# Designing a minibinder for the glycine cleavage H protein

How does a small protein cover a greasy patch that is flanked by negative charge? That is the problem posed by this site on the glycine cleavage system H protein of Ralstonia nicotianae. Valines and a phenylalanine lie close to several glutamates, so a binder has to shield nonpolar surface from water without leaving a carboxylate buried and unpaired.

The target sequence is: MSNTPVELKYTESHEWVRTEADGTLTIGITDLAQEQLGDIVFLELPDTGRQVKQGEAIAVVESVKAASDIYAPVSGEVIASNADATESPESVNEDAYDAWLFKIKPANADDVNALLSADQYQAKAGA

The starting design, a 65-residue minibinder with two helices, is: SNLSPEERAEIARLEAQIADVAAQMKAVHEKMKKASEEDKPGLKAELYALRDEFLRLVEELARVQ

Modelled complex:
Amino acid sequence: MSNTPVELKYTESHEWVRTEADGTLTIGITDLAQEQLGDIVFLELPDTGRQVKQGEAIAVVESVKAASDIYAPVSGEVIASNADATESPESVNEDAYDAWLFKIKPANADDVNALLSADQYQAKAGA
Amino acid sequence: SNLSPEERAEIARLEAQIADVAAQMKAVHEKMKKASEEDKPGLKAELYALRDEFLRLVEELARVQ
């Protein structure tokens, strides 16, 4: 059974979202997603400064079993990407909730409130 | 499965090649963890070449099915 921290928000496409104290968002993929992918061999993350729209494919995760797009959970500006994760993609397999991938400054601070709770994500993802 | 023995053998060969390229990518990542900033561009170029080979093999595997 995969871990689904109750304090995070989630998407149907298996992104987790943490709201930081300054209102910026930190994003990664869920424990369920890394488990389904298997050994991750490559991450391609968005450039800082990129303006993105909710649902836009902005990153790629590749494993020995699959390649998957990672989608922007909300519209906004990419303000950071995790270079350590690109240098050590297996860190996502080791702890998906520590291995953040990118950060977004949301265009609208309230957009995160429309995302799934942990319970809603588990029900929809079958976790 | 409906695959012939020849098709199963080709799939197994491709899967072994994919695993080998993935292991080489992992080895490059291990080098990058210890690399100086001066050395990282060469390792990144090597990683992208391996990724291109990895993606080509994955695409070929999809076609054999």
């Amino acid at each position: 059974m995969s871990n689904t921290p109750v304090e995070l928000k989630y998407t149907e496409s298996h992104e987790w979202v943490r709201t930081e104290a300054d209102g910026t968002l930190t994003i990664g993929i869920t424990d369920l997603a890394q488990e389904q992918l298997g050994d991750i061999v490559f991450l391609e993350l968005p450039d800082t400064g990129r303006q993105v729209k909710q649902g836009e494919a902005i990153a790629v995760v590749e494993s020995v079993k699959a390649a998957s797009d990672i989608y922007a959970p909300v519209s906004g500006e990419v303000i950071a990407s995790n270079a350590d994760a690109t240098e050590s993609p297996e860190s996502v397999n080791e702890d998906a909730y520590d291995a953040w991938l990118f950060k977004i400054k949301p265009a609208n601070a309230d957009d995160v409130n429309a995302l799934l709770s942990a319970d809603q994500y588990q029900a929809k993802a079958g976790a | 499965s409906n695959l012939s023995p020849e098709e199963r053998a080709e799939i197994a060969r491709l899967e072994a090649q994919i695993a080998d390229v993935a292991a080489q990518m992992k080895a490059v990542h291990e080098k990058m963890k210890k690399a100086s900033e001066e050395d990282k561009p060469g390792l990144k170029a090597e990683l992208y070449a391996l990724r291109d080979e990895f993606l080509r093999l994955v695409e070929e595997l999809a076609r054999v099915q």

Everything said here about structures and binding comes from computation, and none of it from experiment. Each round applies its changes to the best design so far and is compared with that design. All changes are in the binder, and the target's residues are identified as such.

Round 1. The changes are E30R+M32L+L47A. On helix 1, E30 sits near the like charge of target E90 and M32 grazes target E87, while L47 on helix 2 rests against target F42. The variant ranks worse and is set aside. It has no reliable predicted placement on the target, so there are no new contacts to inspect. Replacing a repulsive charge looks sensible, but its effect cannot be separated from the other changes.

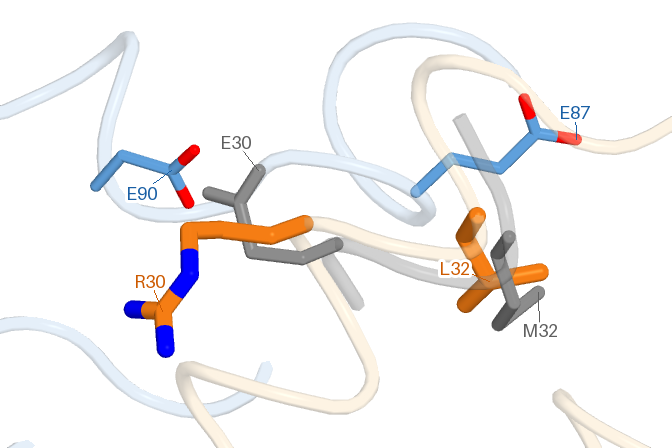
M32L and E30R near target E87 and E90, with old side chains in gray, new ones in orange and target residues in blue. Throughout, dashed lines are the polar contacts of just the one model drawn; the text goes by what most predictions agree on, which may be fewer bonds.

Round 2. V58L lengthens a helix 2 side chain that has no steady contact with the target. The change is predicted to stabilize the complex and is carried forward. L58 reaches target A66, and elsewhere the binder's R51 now lies against target E62 and its F54 against target S63. Leucine's extra carbon probably spans a gap that valine cannot, and leucine also tends to suit a helix better.

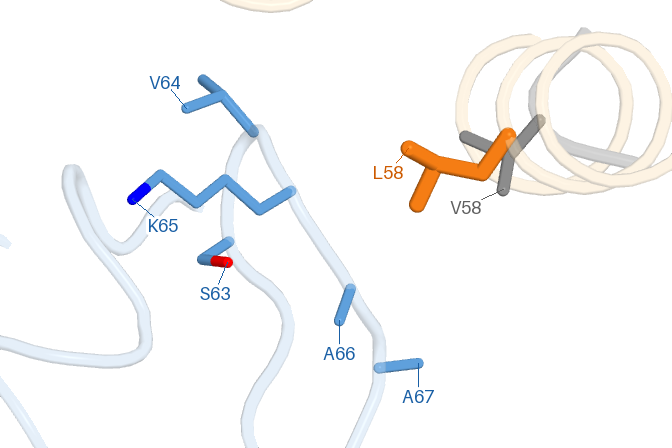
V58L beside the target stretch from S63 to A67.

Round 3. Next comes K33S+Y48I+R51L. K33 on helix 1 hydrogen-bonds to target S88 and forms a salt bridge with target E90. On helix 2, Y48 and R51 both cover target F42, and R51 also pairs with target E44 and E62. The predicted effect is strongly negative, with no dependable binding geometry. Removing positive charges along with an aromatic ring plausibly costs both charge pairing and packing, though the share of each is unknown.

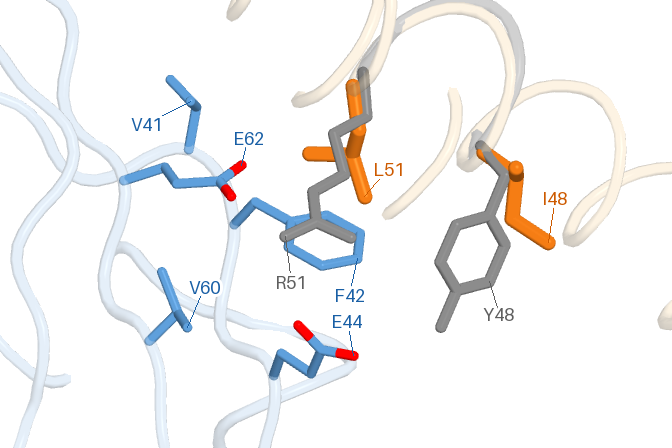
R51L and Y48I, overlaid on the earlier design's pose, near target F42, E44 and E62.

Round 4. L47V shortens a side chain that leans on target F42. The ranking is essentially unchanged, and the best design so far keeps L47. Valine still touches the same ring, and the binder's M32 gains contact with target E87. This position appears to tolerate a somewhat smaller nonpolar residue.

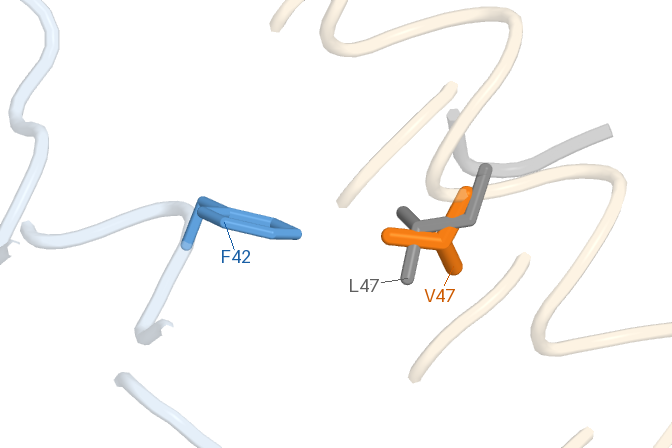
L47V next to target F42.

Round 5. K33H+F54W+L55V alters both helices. K33 engages target S88 and E90, F54 lies across target V41, S63 and V64, and L55 touches target E62. This combination ranks far worse, and its position on the target is uncertain. Tryptophan may crowd the surface, while histidine is shorter than lysine and mostly neutral, but no single change can be blamed.

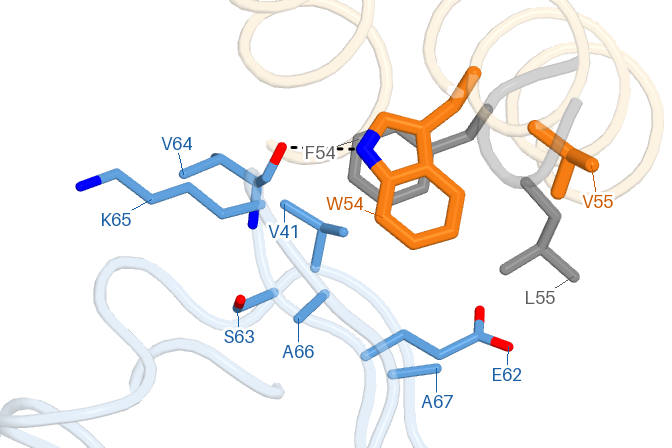
F54W and L55V with target V41 and residues E62 to A67.

Round 6. L47Y+L55M+L58F replaces the helix 2 leucines that meet target F42, E62 and A66, respectively. Together the changes are predicted to destabilize the complex greatly. No trustworthy arrangement of the pair emerges. One possibility is that the rigid aromatic rings need more room than this face of the helix has.

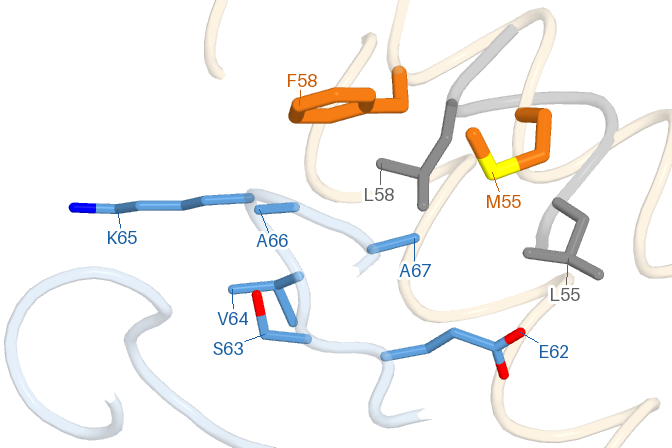
L58F and L55M alongside target residues E62 to A67.

Round 7. M32R puts a positive charge where methionine only brushes target E87. The design ranks far worse and cannot be placed with confidence. The slight original contact does not explain so large a loss. Having a glutamate nearby is evidently not enough to make arginine a useful choice.

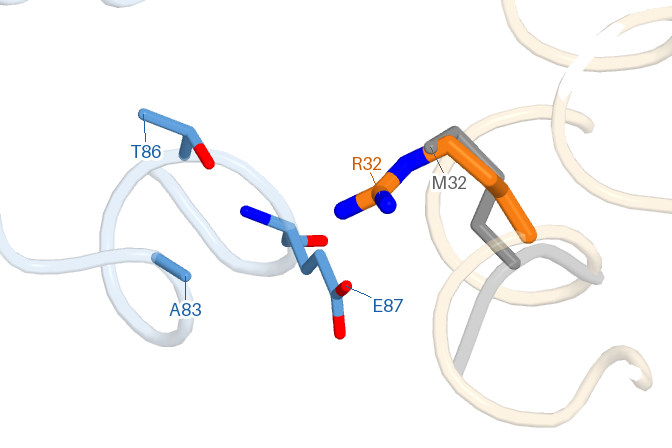
M32R, superimposed on the earlier design's pose, with target A83, T86 and E87.

Round 8. The changes are M25L+R51M+F54N. M25 on helix 1 sits against target V41 and F42, R51 spans target F42, E44 and E62, and F54 covers target V41, S63 and V64. The predicted effect is large and negative, and the binding mode is unresolved. Methionine cannot make arginine's salt bridges, and asparagine offers little nonpolar surface to the valines, so either could contribute.

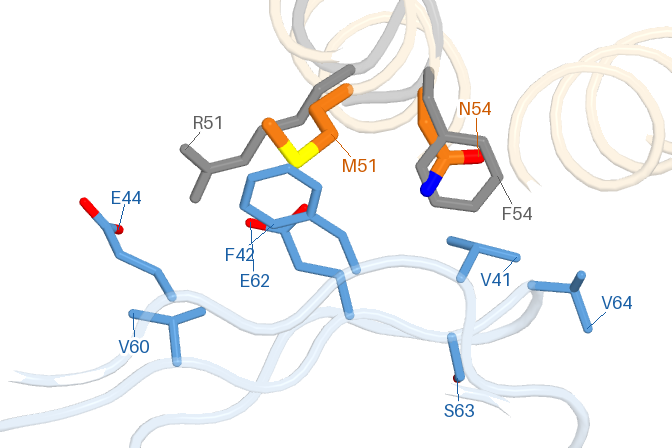
R51M and F54N, laid onto the earlier design's pose, near target V41, F42, E44, E62 and V64.

Round 9. R51K keeps the positive charge of the residue that rests on target F42 and pairs with target E44 and E62. It is predicted to destabilize the complex severely, leaving no reliable pose. Since this change comes alone, it shows that charge is not all that matters here. Arginine reaches farther and ends in a flat guanidinium group that donates hydrogen bonds in several directions. Lysine's compact amine probably cannot serve the ring and the glutamates at once.

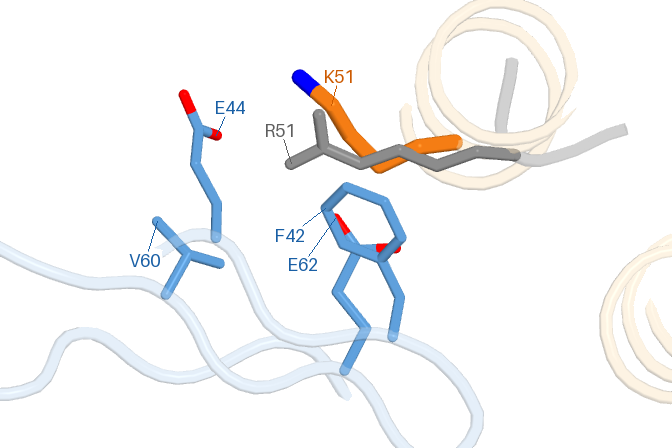
R51K among target F42, E44, V60 and E62.

Round 10. K33Y puts an aromatic ring in place of the lysine that hydrogen-bonds to target S88 and pairs with target E90. The variant ranks far worse, and its contacts cannot be assigned with confidence. A flexible, positively charged side chain likely fits this polar, acidic edge better than a bulky neutral one.

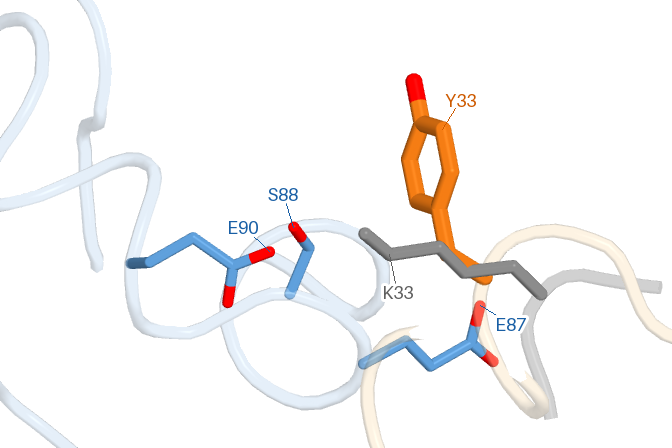
K33Y near target E87, S88 and E90.

Round 11. F54L exchanges the ring lying on target V41, S63 and V64 for a smaller aliphatic group. The predicted effect is strongly positive, making this the best design so far. L54 only skims target V41, E62 and S63, and the binder's K40 loses its salt bridge with target E87, but I18 on helix 1 now meets target V64. The phenyl ring may have been propping the surfaces apart, so that a smaller residue lets the binder settle differently. A residue can touch less while the interface as a whole ranks better.

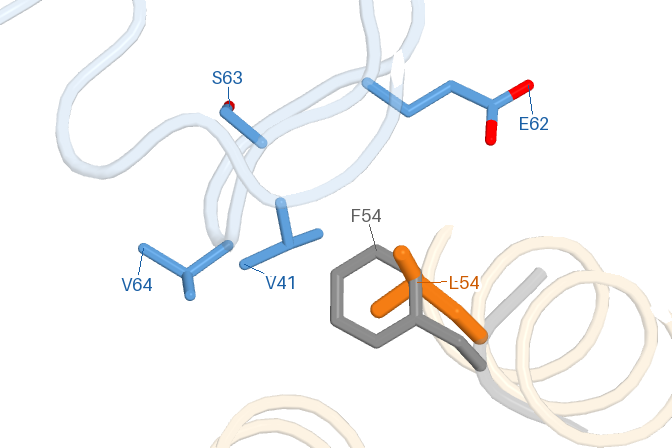
F54L with target V41, E62, S63 and V64.

Round 12. L54Y trades leucine's light contact with target V41, E62 and S63 for a ring bearing a hydroxyl. It ranks far worse, with no well-defined placement, and L54 stays. The result fits the idea that space here is limited, and the hydroxyl may add a cost if it is buried without a partner.

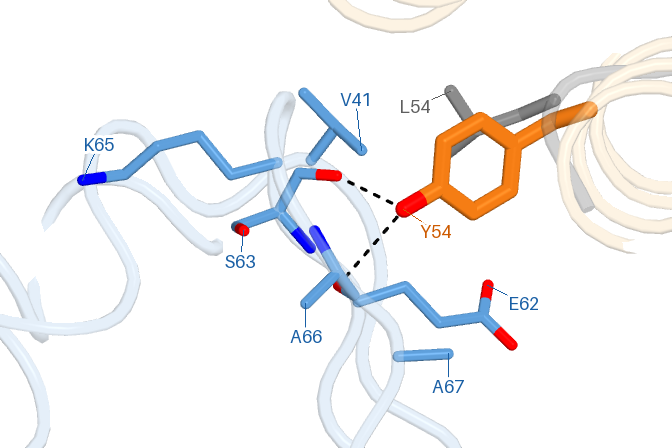
L54Y beside target V41, E62, S63 and K65 to A67.

Round 13. E15Q+H29R+D52G changes two positions with no steady target contact, along with H29 on helix 1, which hydrogen-bonds to the backbone of target V41 and E87 and touches target P89. The set is predicted to stabilize the complex, and all three changes are carried forward. R29 keeps the histidine's interactions and adds a salt bridge with target E90. The binder's K26 also pairs with that glutamate, while its M25 loses touch with target V41. Better charge matching is a plausible reason, although H29R is not tested alone and the other changes both remove negative charge from a binder facing an acidic site.

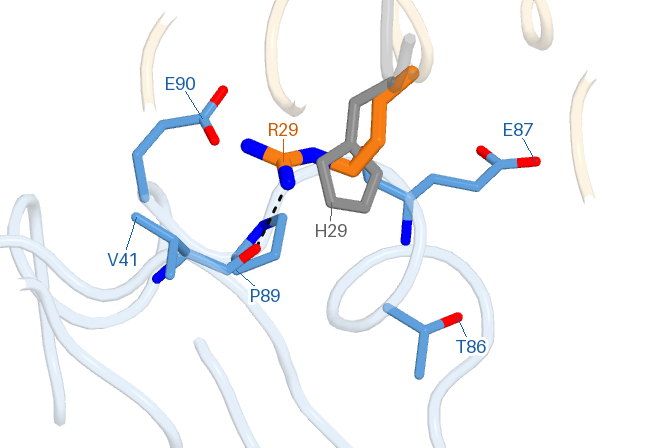
H29R with target V41, T86, E87, P89 and E90.

Round 14. L58Y enlarges the residue that now rests on target K65 and A66. The predicted effect is strongly negative, so leucine is retained. Tyrosine keeps those contacts, reaches target A67 and hydrogen-bonds to the backbone of target S63, yet the binder's K26 loses its salt bridge with target E90. The local contacts do not explain the drop. Perhaps making room for the ring shifts the binder at the expense of the rest of the interface.

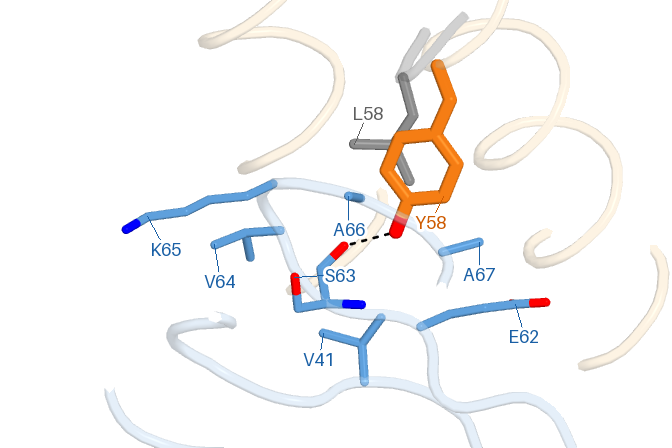
L58Y with target V41 and the segment from E62 to A67.

Round 15. In I18Y+K33Q+R51N, the old I18 touches target V64, K33 now lies against target E87 while hydrogen-bonding to target S88, and R51 engages target F42, E44 and E62. The variant ranks far worse and yields no convincing model of the complex. Neutral amides can hydrogen-bond but cannot balance the glutamates' charge, and the tyrosine may add crowding.

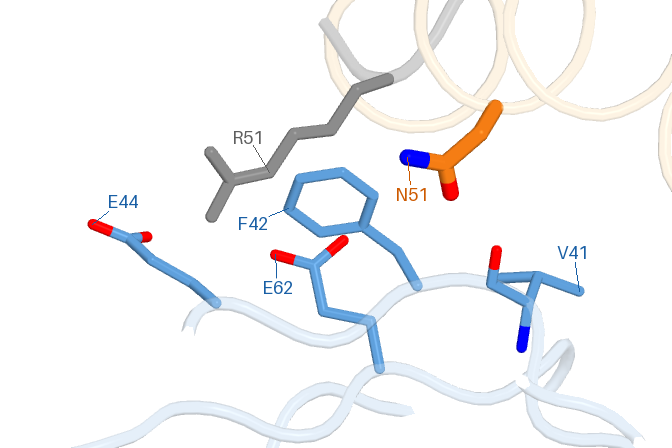
R51N near target V41, F42, E44 and E62.

Round 16. The changes are R29Y+L54H+L55V. R29 bonds to the backbone of target V41 and E87, touches target P89 and pairs with target E90, while L54 and L55 contact target V41 and E62, respectively. They are predicted to destabilize the complex substantially. Y29 lies against target V41, E87 and P89 but keeps only the backbone bond to V41. H54 hydrogen-bonds to target E62 and the S63 backbone, and V55 hardly reaches that glutamate. The binder also loses its links from K26 to target E90 and from K33 to target S88. The new hydrogen bonds seem a poor trade for the disrupted polar network on helix 1.

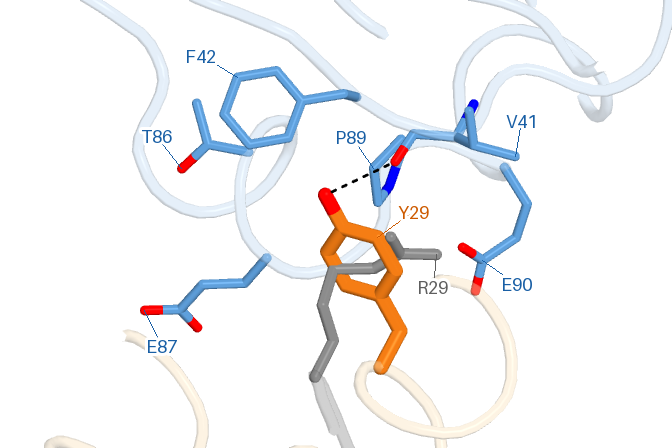
R29Y among target V41, F42, E87, P89 and E90.

Round 17. R29H+Y48W+R51D restores histidine where R29 pairs with target E90, enlarges Y48 over target F42, and reverses the charge of R51 beside target E44 and E62. The design ranks far worse. H29 keeps the backbone hydrogen bonds, W48 touches target F42 and E44, and the binder's K26 switches from target E90 to D39. D51 still meets target F42, but its salt bridges are gone and it faces the like charge of target E62. That reversal probably outweighs the added packing, which includes M25 on target V41 and K33 on target S88, though it is not isolated here.

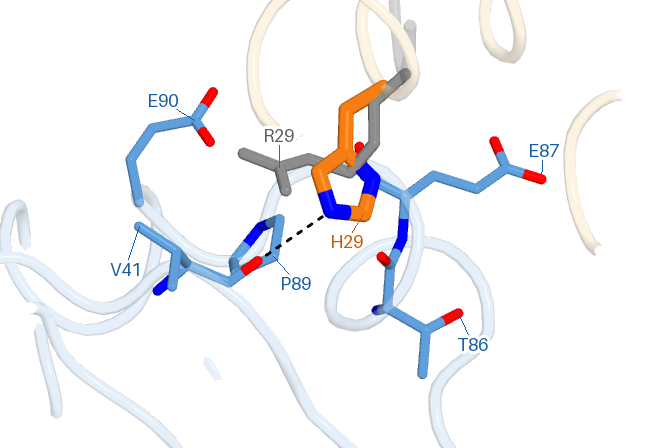
R29H with target V41, T86, E87, P89 and E90.

Round 18. I18F+R51Y+L58Y introduces rings where I18 meets target V64, R51 meets target F42, E44 and E62, and L58 meets target K65 and A66. The predicted effect is negative by a wide margin, and no pose can be trusted. L58Y is already costly alone, and losing arginine's charge pairing probably adds to the damage. Little can be learned about I18F in this company.

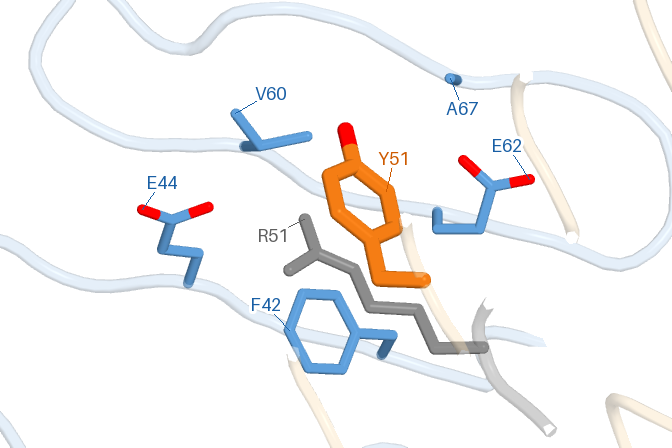
R51Y near target F42, E44, V60, E62 and A67.

Round 19. I18Y+R29Y+R51M replaces the isoleucine against target V64, the arginine paired with target E90 and the arginine paired with target E44 and E62. The variant ranks far worse, with no settled position on the target. Leaving those glutamates without their arginine partners is a likely cause, although the added bulk could also matter.

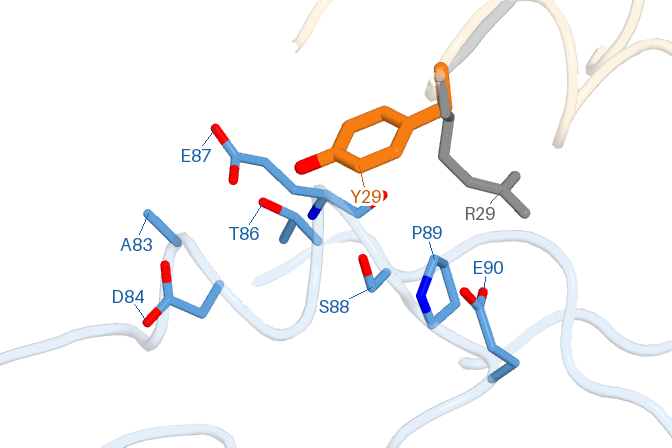
R29Y, overlaid on the earlier design's pose, near target T86, E87, S88, P89 and E90.

The overall best design is the one from round 13. It carries E15Q+H29R+D52G+F54L+V58L, ranks far better than the start and has a confidently predicted interface.

Its sequence is: SNLSPEERAEIARLQAQIADVAAQMKAVREKMKKASEEDKPGLKAELYALRGELLRLLEELARVQ

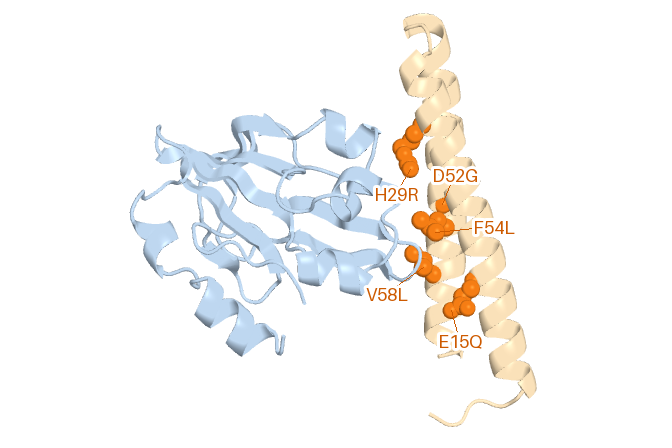
The whole final complex, with the target in pale blue, the binder in pale orange and side chains that differ from the start as orange spheres.

What does this target want from a binder? The predictions favor nonpolar cover for target V41 and F42, supplied by the binder's A22, M25, L47, Y48 and L54, together with well-placed positive charge. The clearest preference is for arginine at binder position 51, where it lies on target F42 and pairs with target E44 and E62. Every variant that replaces it ranks far worse, including the lone change to lysine.

Along the target's acidic edge, from E87 to E90, the favored design presents long, basic side chains from helix 1. R29 combines backbone hydrogen bonds with a salt bridge, K26 shares target E90, and K33 hydrogen-bonds to target S88. Beside the target stretch from E62 to A66, the predictions favor medium-sized aliphatic residues, above all leucine at binder positions 54 and 58, with I18 and L55 completing the contact.

The predictions argue against aromatic rings at binder positions 33, 54 and 58, and against arginine at position 32 despite the nearby glutamate. Position 47 is more forgiving, at least of valine. Across this site, side chains of suitable size and charge geometry fare better than those that simply add contacts.